# Substitutions in a minibinder against tail assembly chaperone gp38

Target, gp38 from Enterobacterales: MKSITVDSTGNITGMYLSEDDISPVAGIIAVGLSDDDWKSVGPGYTYVNGSLIPPAAKTPEEVLAEQNAGKVAVNTAKKTELIAAATDRISVLQDAVDLEMATEDEAAALPLWKKYRVLLSRVDVQSPAPIVWPDKPSA

Starting 68-residue binder: SRRYTIEEILAGNYPDDPILKIKADAFIRIYREIKKAFGKDYEIPAELDFDEKTGKSVEAFDLRRKKR

Computed backbone of the complex, before any changes:
């Protein structure tokens, strides 16, 4: 005989194997299970109204929310990385201009990188619309 | 009848009885399966109750969720 004990809220508190029926001990009620049901018992299972209830599966709404949160996290990391890289590039270009060491190409690149960083700052990583990333300057 | 803890059974600390040996070996296998299924989140005190007169046994596995 294969059985379980259940608390008042349906939580499974014990599992038993015996040749004979198990008498209740100290007000604990043992419930007989089929071999398949007893073998199926695991974390998150409950016993309610005569039925062994498996742990809840995630709803489609819960799955979608997790996917959206993951997408926001990836896009936030990308925005932060791109802004940091643009800031580093701008700092070097600005130093070159300030020190009168800039090449013509460096001097021309500086405003393009500043514009790029401004456009990055305006990206809304929480928008439901697809994100259009600004194009990185070629120089 | 006599009750043996899982610790006593794992240590081999029980009488030399061929029926009890069979029950003890089965009890260990089932204990390991339940321990594997319930993982680290449960303490699983377990006892084997063996009646030497009838050769019948009761294996009990207490499922206690660990506090965090």
């Amino acid at each position: 005989m294969k059985s379980i004990t259940v608390d008042s809220t349906g939580n499974i508190t014990g599992m038993y194997l015996s040749e004979d029926d198990i008498s209740p001990v100290a007000g604990i009620i043992a419930v007989g299970l089929s071999d398949d049901d007893w073998k199926s018992v695991g974390p998150g299972y409950t016993y309610v109204n005569g039925s062994l209830i498996p742990p809840a599966a995630k709803t489609p709404e819960e799955v979608l929310a997790e996917q959206n949160a993951g997408k926001v996290a990836v896009n936030t990391a990308k925005k932060t990385e791109l802004i940091a890289a643009a800031t580093d590039r701008i700092s070097v270009l600005q130093d070159a201009v300030d020190l009168e060491m800039a090449t013509e190409d460096e001097a021309a690149a500086l405003p393009l990188w500043k514009k790029y960083r401004v456009l990055l700052s305006r990206v809304d990583v929480q928008s439901p619309a697809p994100i259009v990333w600004p194009d990185k300057p070629s120089a | 009848s006599r009750r043996y803890t899982i610790e006593e059974i794992l240590a081999g600390n029980y009488p030399d009885d061929p029926i009890l040996k069979i029950k003890a070996d089965a009890f260990i296998r089932i204990y390991r399966e339940i321990k594997k299924a319930f993982g680290k989140d449960y303490e699983i005190p377990a006892e084997l109750d063996f009646d030497e007169k009838t050769g019948k046994s009761v294996e009990a596995f207490d499922l206690r969720r660990k506090k965090r």

The site comprises a target strand, Thr13 to Ser18, its flanking loops, and a helix and loop spanning Trp38 to Pro43. The binder's third strand pairs with the target strand through backbone hydrogen bonds, while its second helix lies against target Met15, Leu17 and Val41 to Pro43.

All structures and binding effects described here are computed, not measured. Each design is built on the current lead, the best variant so far, beginning with the starting binder.

## 1. Val58→Ile

The Val58→Ile mutant is predicted to bind more avidly than the starting binder. In the third strand, valine rests on target Ser18; isoleucine keeps that contact and also reaches target Ile22, plausibly burying more nonpolar surface. This design becomes the current lead.

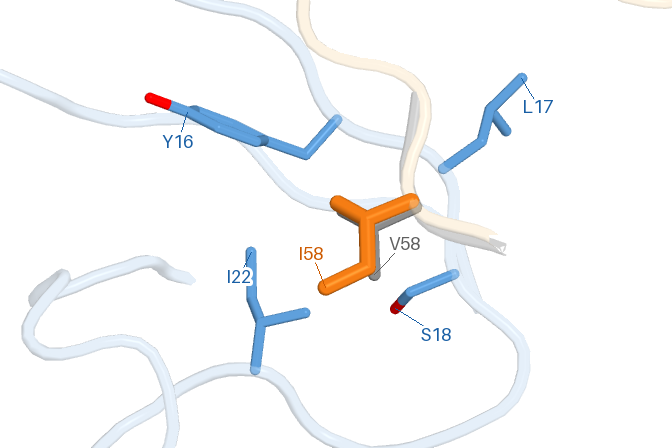
Val58→Ile, with the old side chain gray, the new one orange, and target Tyr16, Leu17, Ser18 and Ile22 blue. The close-ups each come from a single predicted structure, whose polar contacts are dashed; the text goes by what most predictions agree on, which may be fewer bonds.

## 2. Ser57→Ala + Asp62→Leu

With Ser57→Ala + Asp62→Leu, the binder is predicted to underperform the current lead by a wide margin. Of these strand residues, Ser57 makes a backbone hydrogen bond to target Glu19, and Asp62 only grazes target Thr13. The variant cannot be placed reliably, so contacts do not reveal which substitution is responsible. Both are dropped.

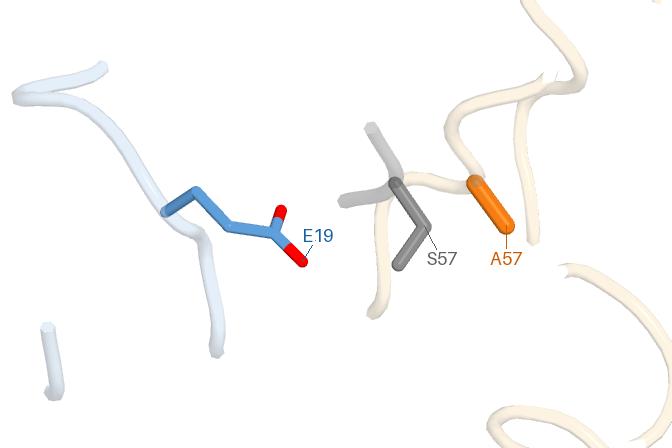
Ser57→Ala beside target Glu19, with the variant overlaid on the earlier design's pose.

## 3. Ile58→Val + Asp62→Tyr

For the Ile58→Val + Asp62→Tyr variant, computed binding strength holds about steady. Binder residue 58 trades target Ser18 and Ile22 for Pro24, and Tyr62 settles against target Tyr16. Binder Ile34 and Leu63 lose contact with target Met15 and Gly14, respectively. Gains and losses may cancel, and the lead is unchanged.

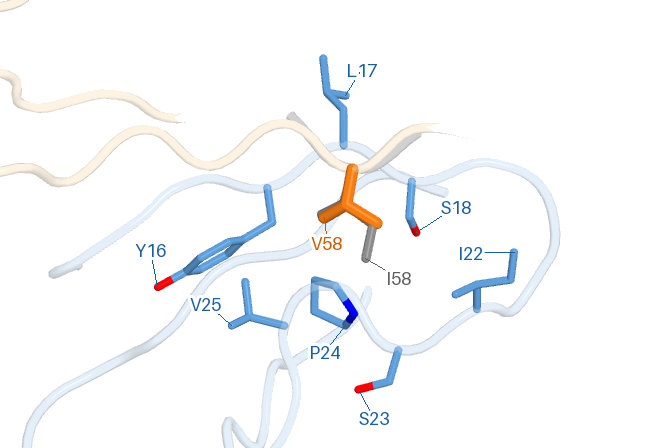
Ile58→Val near target Ser18, Ile22 and Pro24.

## 4. Ile30→Glu + Ala37→Lys

After Ile30→Glu + Ala37→Lys, the binder is expected to hold the target more tightly than the current lead does. Both positions lie in the second helix. Glu30 preserves the contact with target Leu17 and adds a hydrogen bond to target Trp38. Whereas Ala37 scarcely reaches target Pro43, Lys37 hydrogen-bonds to the backbone of target Trp38, Lys39 and Val41. Nearby, binder Phe38 gains contact with target Met15 and loses Val41.

Lysine's ammonium group suits the carbonyls exposed at a helix end, although neither substitution can be credited alone. Both are carried forward.

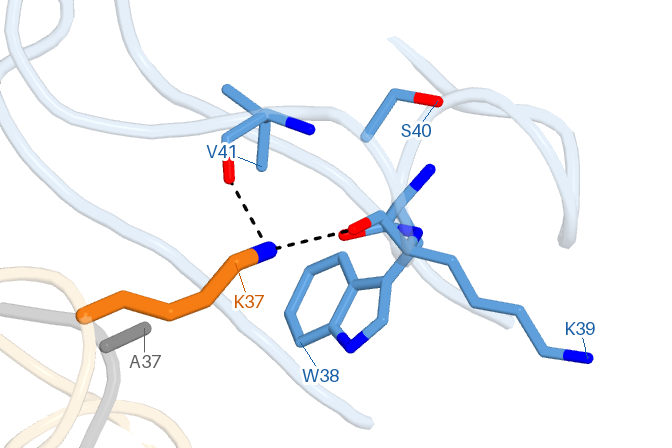
Ala37→Lys beside target Trp38, Lys39, Ser40 and Val41.

## 5. Ile58→Leu + Glu59→Val

Ile58→Leu + Glu59→Val leaves predicted binding about level with the current lead. Leu58 retains target Ser18 and adds Pro24, while Val59 keeps the backbone hydrogen bond to target Leu17 but no longer packs against it. The preserved strand pairing may explain the tolerance. Neither substitution is kept.

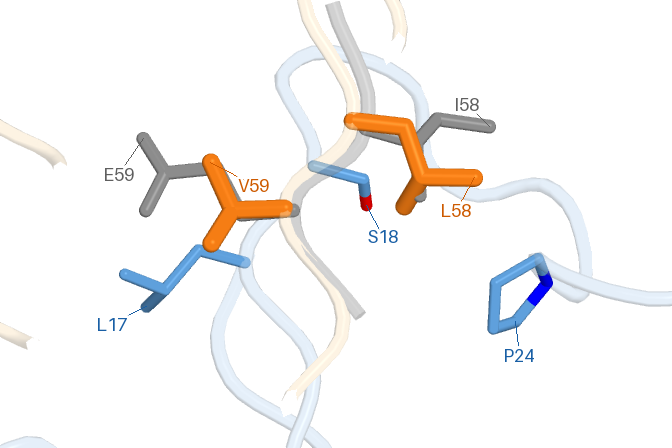
Ile58→Leu + Glu59→Val with target Leu17, Ser18 and Pro24.

## 6. Ile58→Val

Evaluated alone, Ile58→Val gives a binder modelled to be about as tight as the current lead. Here both isoleucine and valine contact only target Ser18, suggesting that the advantage seen in design 1 depends on context. Ile58 stays.

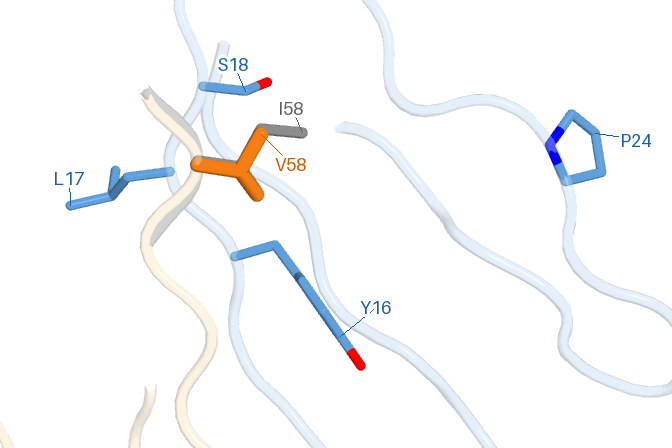
Ile58→Val near target Tyr16, Leu17, Ser18 and Pro24.

## 7. Glu30→Val + Phe38→Ile

The Glu30→Val + Phe38→Ile mutant is predicted to bind far less avidly than the current lead. Glu30 engages target Leu17 and Trp38, and Phe38 covers target Met15, Gly42 and Pro43; neither replacement holds a stable contact. The binder shifts, its Ile34 leaving target Met15 and its Lys56 losing a salt bridge to target Asp20. The shorter, branched side chains may fail to span the gap from helix to target. The pair is rejected.

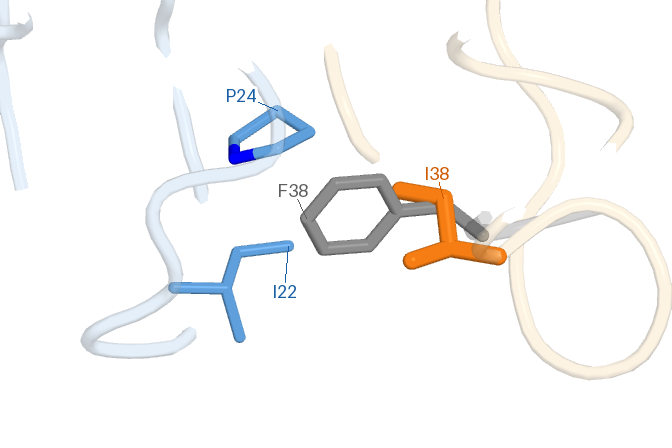
Phe38→Ile with target Ile22 and Pro24, the old binder overlaid on the new pose.

## 8. Lys23→Arg

With Lys23→Arg, the binder is expected to perform like the current lead. Either residue at this second-helix position forms a salt bridge with target Glu19, so the two positive side chains appear interchangeable. Lys23 is retained.

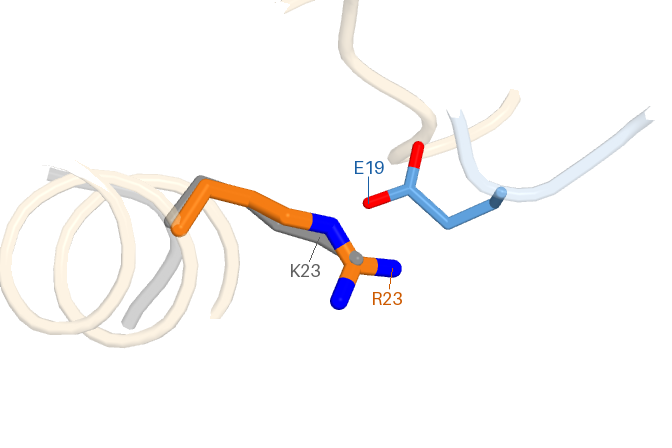
Lys23→Arg beside target Glu19.

## 9. Glu59→Lys

For the Glu59→Lys variant, predicted binding strength persists at about the lead's level. Both residues lie against target Leu17 and pair with its backbone, which suggests that charge matters little here. The lead is unchanged.

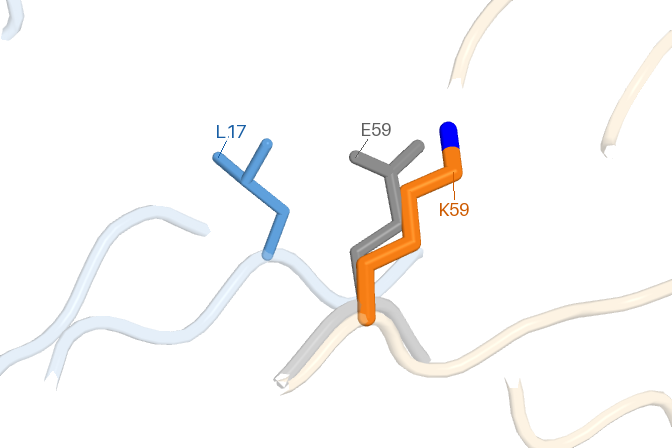
Glu59→Lys beside target Leu17.

## 10. Phe38→Arg + Asp62→Thr

After Phe38→Arg + Asp62→Thr, the modelled binder holds the target far more loosely than the current lead does. Arg38 keeps target Met15 but gives up Gly42 and Pro43. It hydrogen-bonds to the backbone of target Trp38 and Val41, while binder Lys37 loses those same bonds. Thr62, like aspartate, remains peripheral. Arginine may compete with its neighbor while sacrificing ring packing, though its effect is not isolated. Both substitutions are discarded.

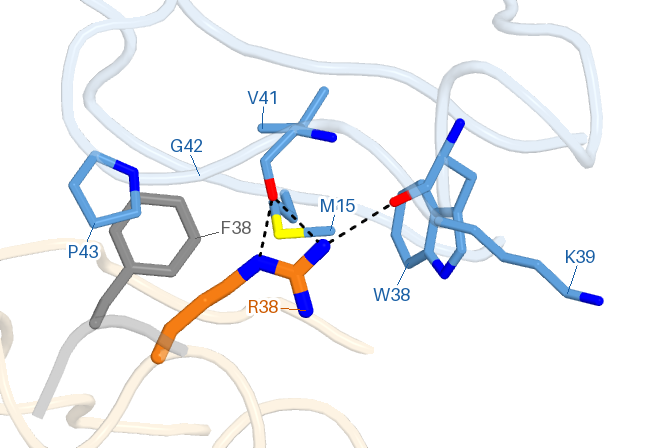
Phe38→Arg among target Met15, Trp38, Val41, Gly42 and Pro43.

## 11. Phe61→His

Phe61→His sends predicted binding sharply down from the current lead. Phe61, in the third strand, pairs with the backbone of target Met15 and packs against that residue. The variant yields no dependable bound structure, but a smaller, more polar ring probably suits this nonpolar surface poorly. Phe61 stays.

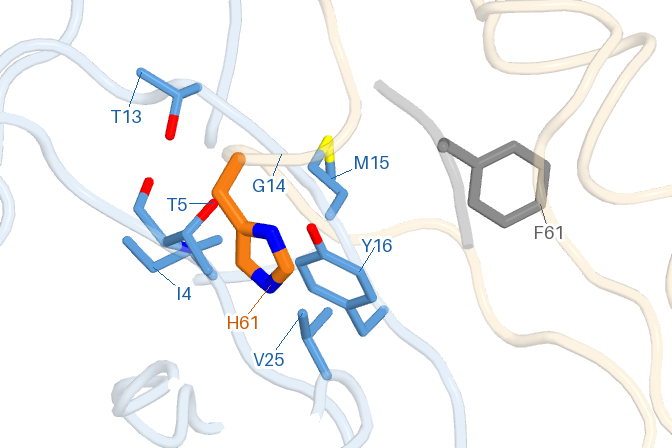
Phe61→His near target Gly14, Met15 and Tyr16, with the variant overlaid on the earlier design's pose.

## 12. Ile34→Tyr + Ala60→Leu

Ile34→Tyr + Ala60→Leu gives a binder computed to be much looser than the current lead. Ile34 in the helix contacts target Met15, and Ala60 in the strand contacts target Tyr16. Either larger replacement could crowd the interface, but without a reliable placement the cause is unresolved. Neither is adopted.

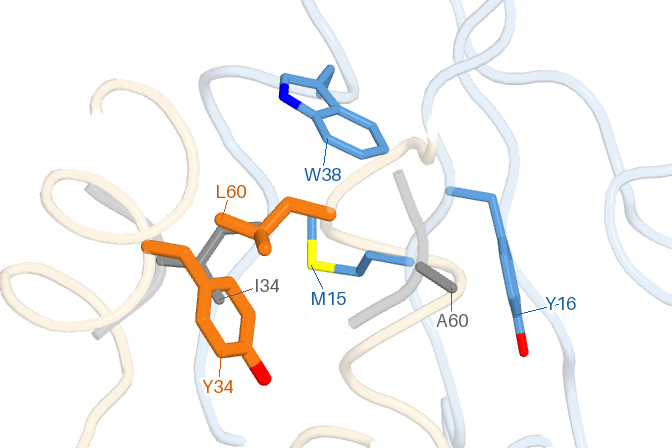
Ile34→Tyr + Ala60→Leu near target Met15, Tyr16 and Trp38, with the variant overlaid on the earlier design's pose.

## 13. Phe38→Thr

The Phe38→Thr mutant is expected to bind far less avidly than the current lead. Its bound position is uncertain, but small, polar threonine is unlikely to cover target Met15, Gly42 and Pro43 as phenylalanine does. This single substitution isolates the importance of binder Phe38, whose loss may also account for designs 7 and 10. The lead stands.

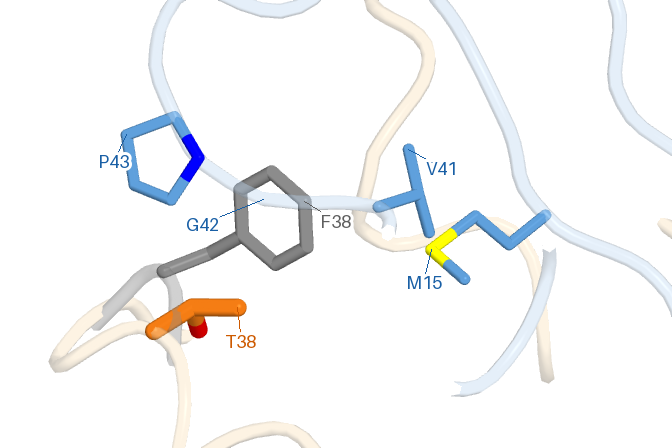
Phe38→Thr near target Met15, Val41, Gly42 and Pro43, with the variant overlaid on the earlier design's pose.

## 14. Glu59→Met + Asp62→Glu

With Glu59→Met + Asp62→Glu, the binder is predicted to outperform the current lead. Met59 maintains the packing and backbone bond with target Leu17, and Glu62 only brushes target Thr13 and Gly14. Elsewhere, binder Leu63 gains target Ile12, while binder Glu30 loses its hydrogen bond to target Trp38. Methionine may be a better nonpolar partner for leucine, but the contacts do not settle which substitution helps. Both enter the lead.

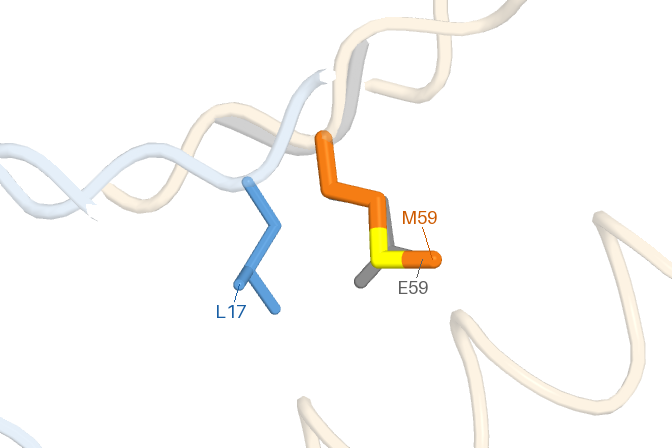
Glu59→Met beside target Leu17.

## 15. Phe61→Trp

For the Phe61→Trp variant, modelled binding strength is essentially unchanged. Tryptophan keeps both interactions with target Met15 and extends to target Tyr16, Leu17 and Trp38, and binder Glu30 regains its hydrogen bond. A larger aromatic ring apparently fits, yet the added contacts bring no clear benefit. Phe61 is retained.

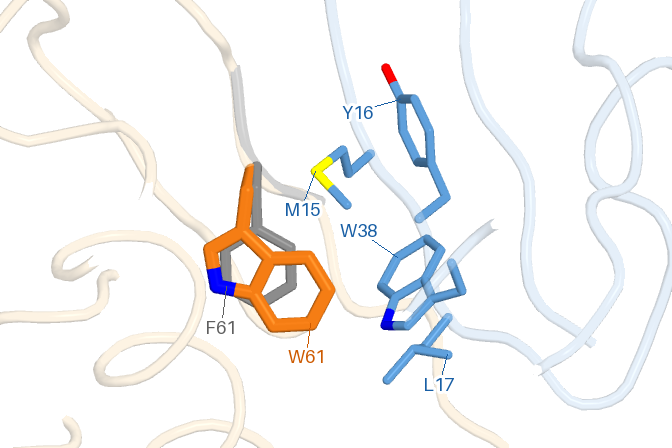
Phe61→Trp among target Met15, Tyr16, Leu17 and Trp38.

## 16. Leu63→Phe

After Leu63→Phe, the binder is predicted to hold the target more loosely than the current lead does. This loop residue keeps its backbone bond to target Thr13 and its packing against target Ile12, Thr13 and Met15, and adds Gly14. Binder Glu30 again bonds to target Trp38, but binder Phe38 loses target Met15. The bulkier ring may disturb the packing around that methionine. Leu63 stays.

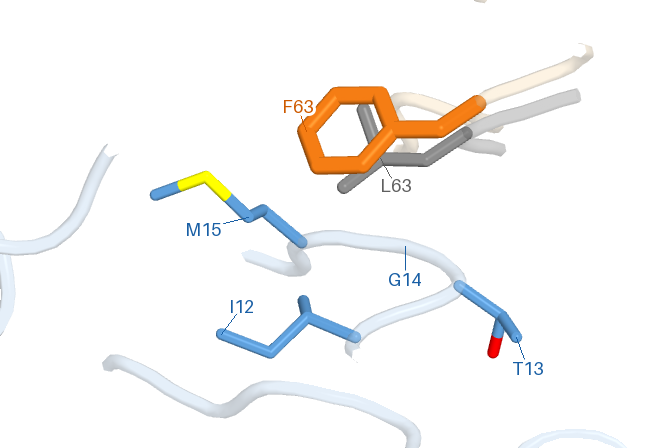
Leu63→Phe beside target Ile12, Thr13, Gly14 and Met15.

## 17. Lys37→Arg + Leu63→Ser

Lys37→Arg + Leu63→Ser puts computed binding far below the current lead. Arg37 keeps the bonds to the backbone of target Lys39 and Val41 and leans on Lys39, but loses target Trp38. Ser63 merely skims target Ile12 and Met15 and forfeits the Thr13 backbone bond. New contacts from binder Glu30 to target Trp38 and binder Tyr42 to target Pro43 do not compensate. Losing the leucine is a plausible cause, although arginine may contribute. Neither is kept.

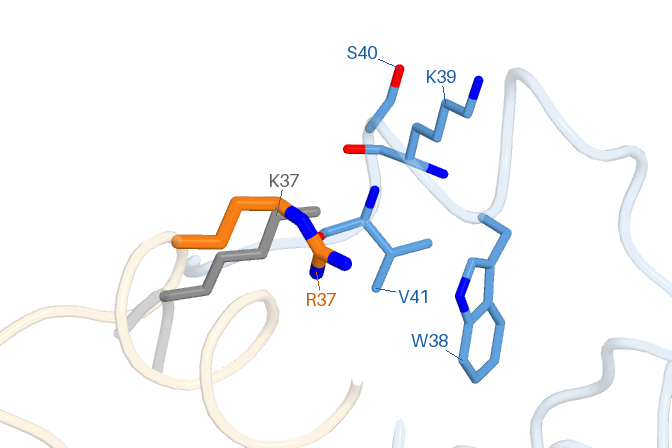
Lys37→Arg beside target Trp38, Lys39, Ser40 and Val41.

## Final design and target preferences

The best design carries Ile30→Glu + Ala37→Lys + Val58→Ile + Glu59→Met + Asp62→Glu. It is predicted to bind far better than the starting binder, with a confidently modelled interface.

Final sequence: SRRYTIEEILAGNYPDDPILKIKADAFIREYREIKKKFGKDYEIPAELDFDEKTGKSIMAFELRRKKR

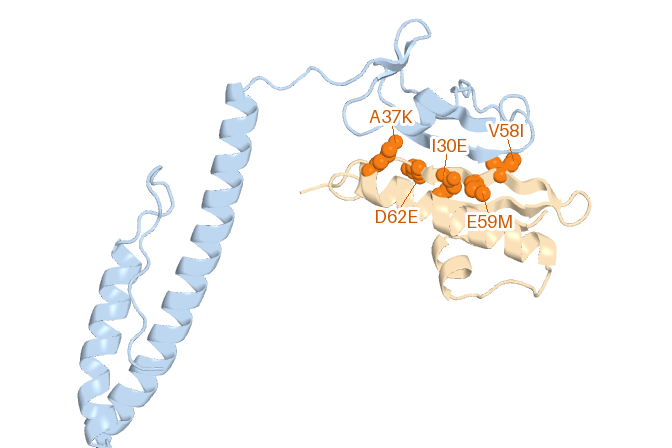
The final complex, with the target pale blue, the binder pale orange, and side chains that differ from the start as orange spheres.

The predictions favor a binder whose residues 59, 61 and 63 pair with the backbone of target Leu17, Met15 and Thr13, and whose nonpolar side chains surround target Met15. That cluster uses Ile34, Phe38, phenylalanine or tryptophan at 61, and Leu63. At its edges, binder Lys37 meets the target's backbone carbonyls, a positive residue at 23 meets target Glu19, and Lys56 meets target Asp20. Glu30 with Lys37, and Met59 with Glu62, are favored as pairs, while binder positions 58 and 59 tolerate several side chains.

The predictions disfavor replacing binder Phe38 with smaller or polar residues, histidine at 61, and phenylalanine at 63. Serine at 63, added bulk at 34 and 60, and Ala57 with Leu62 are also best avoided, though the evidence against them comes only from paired substitutions.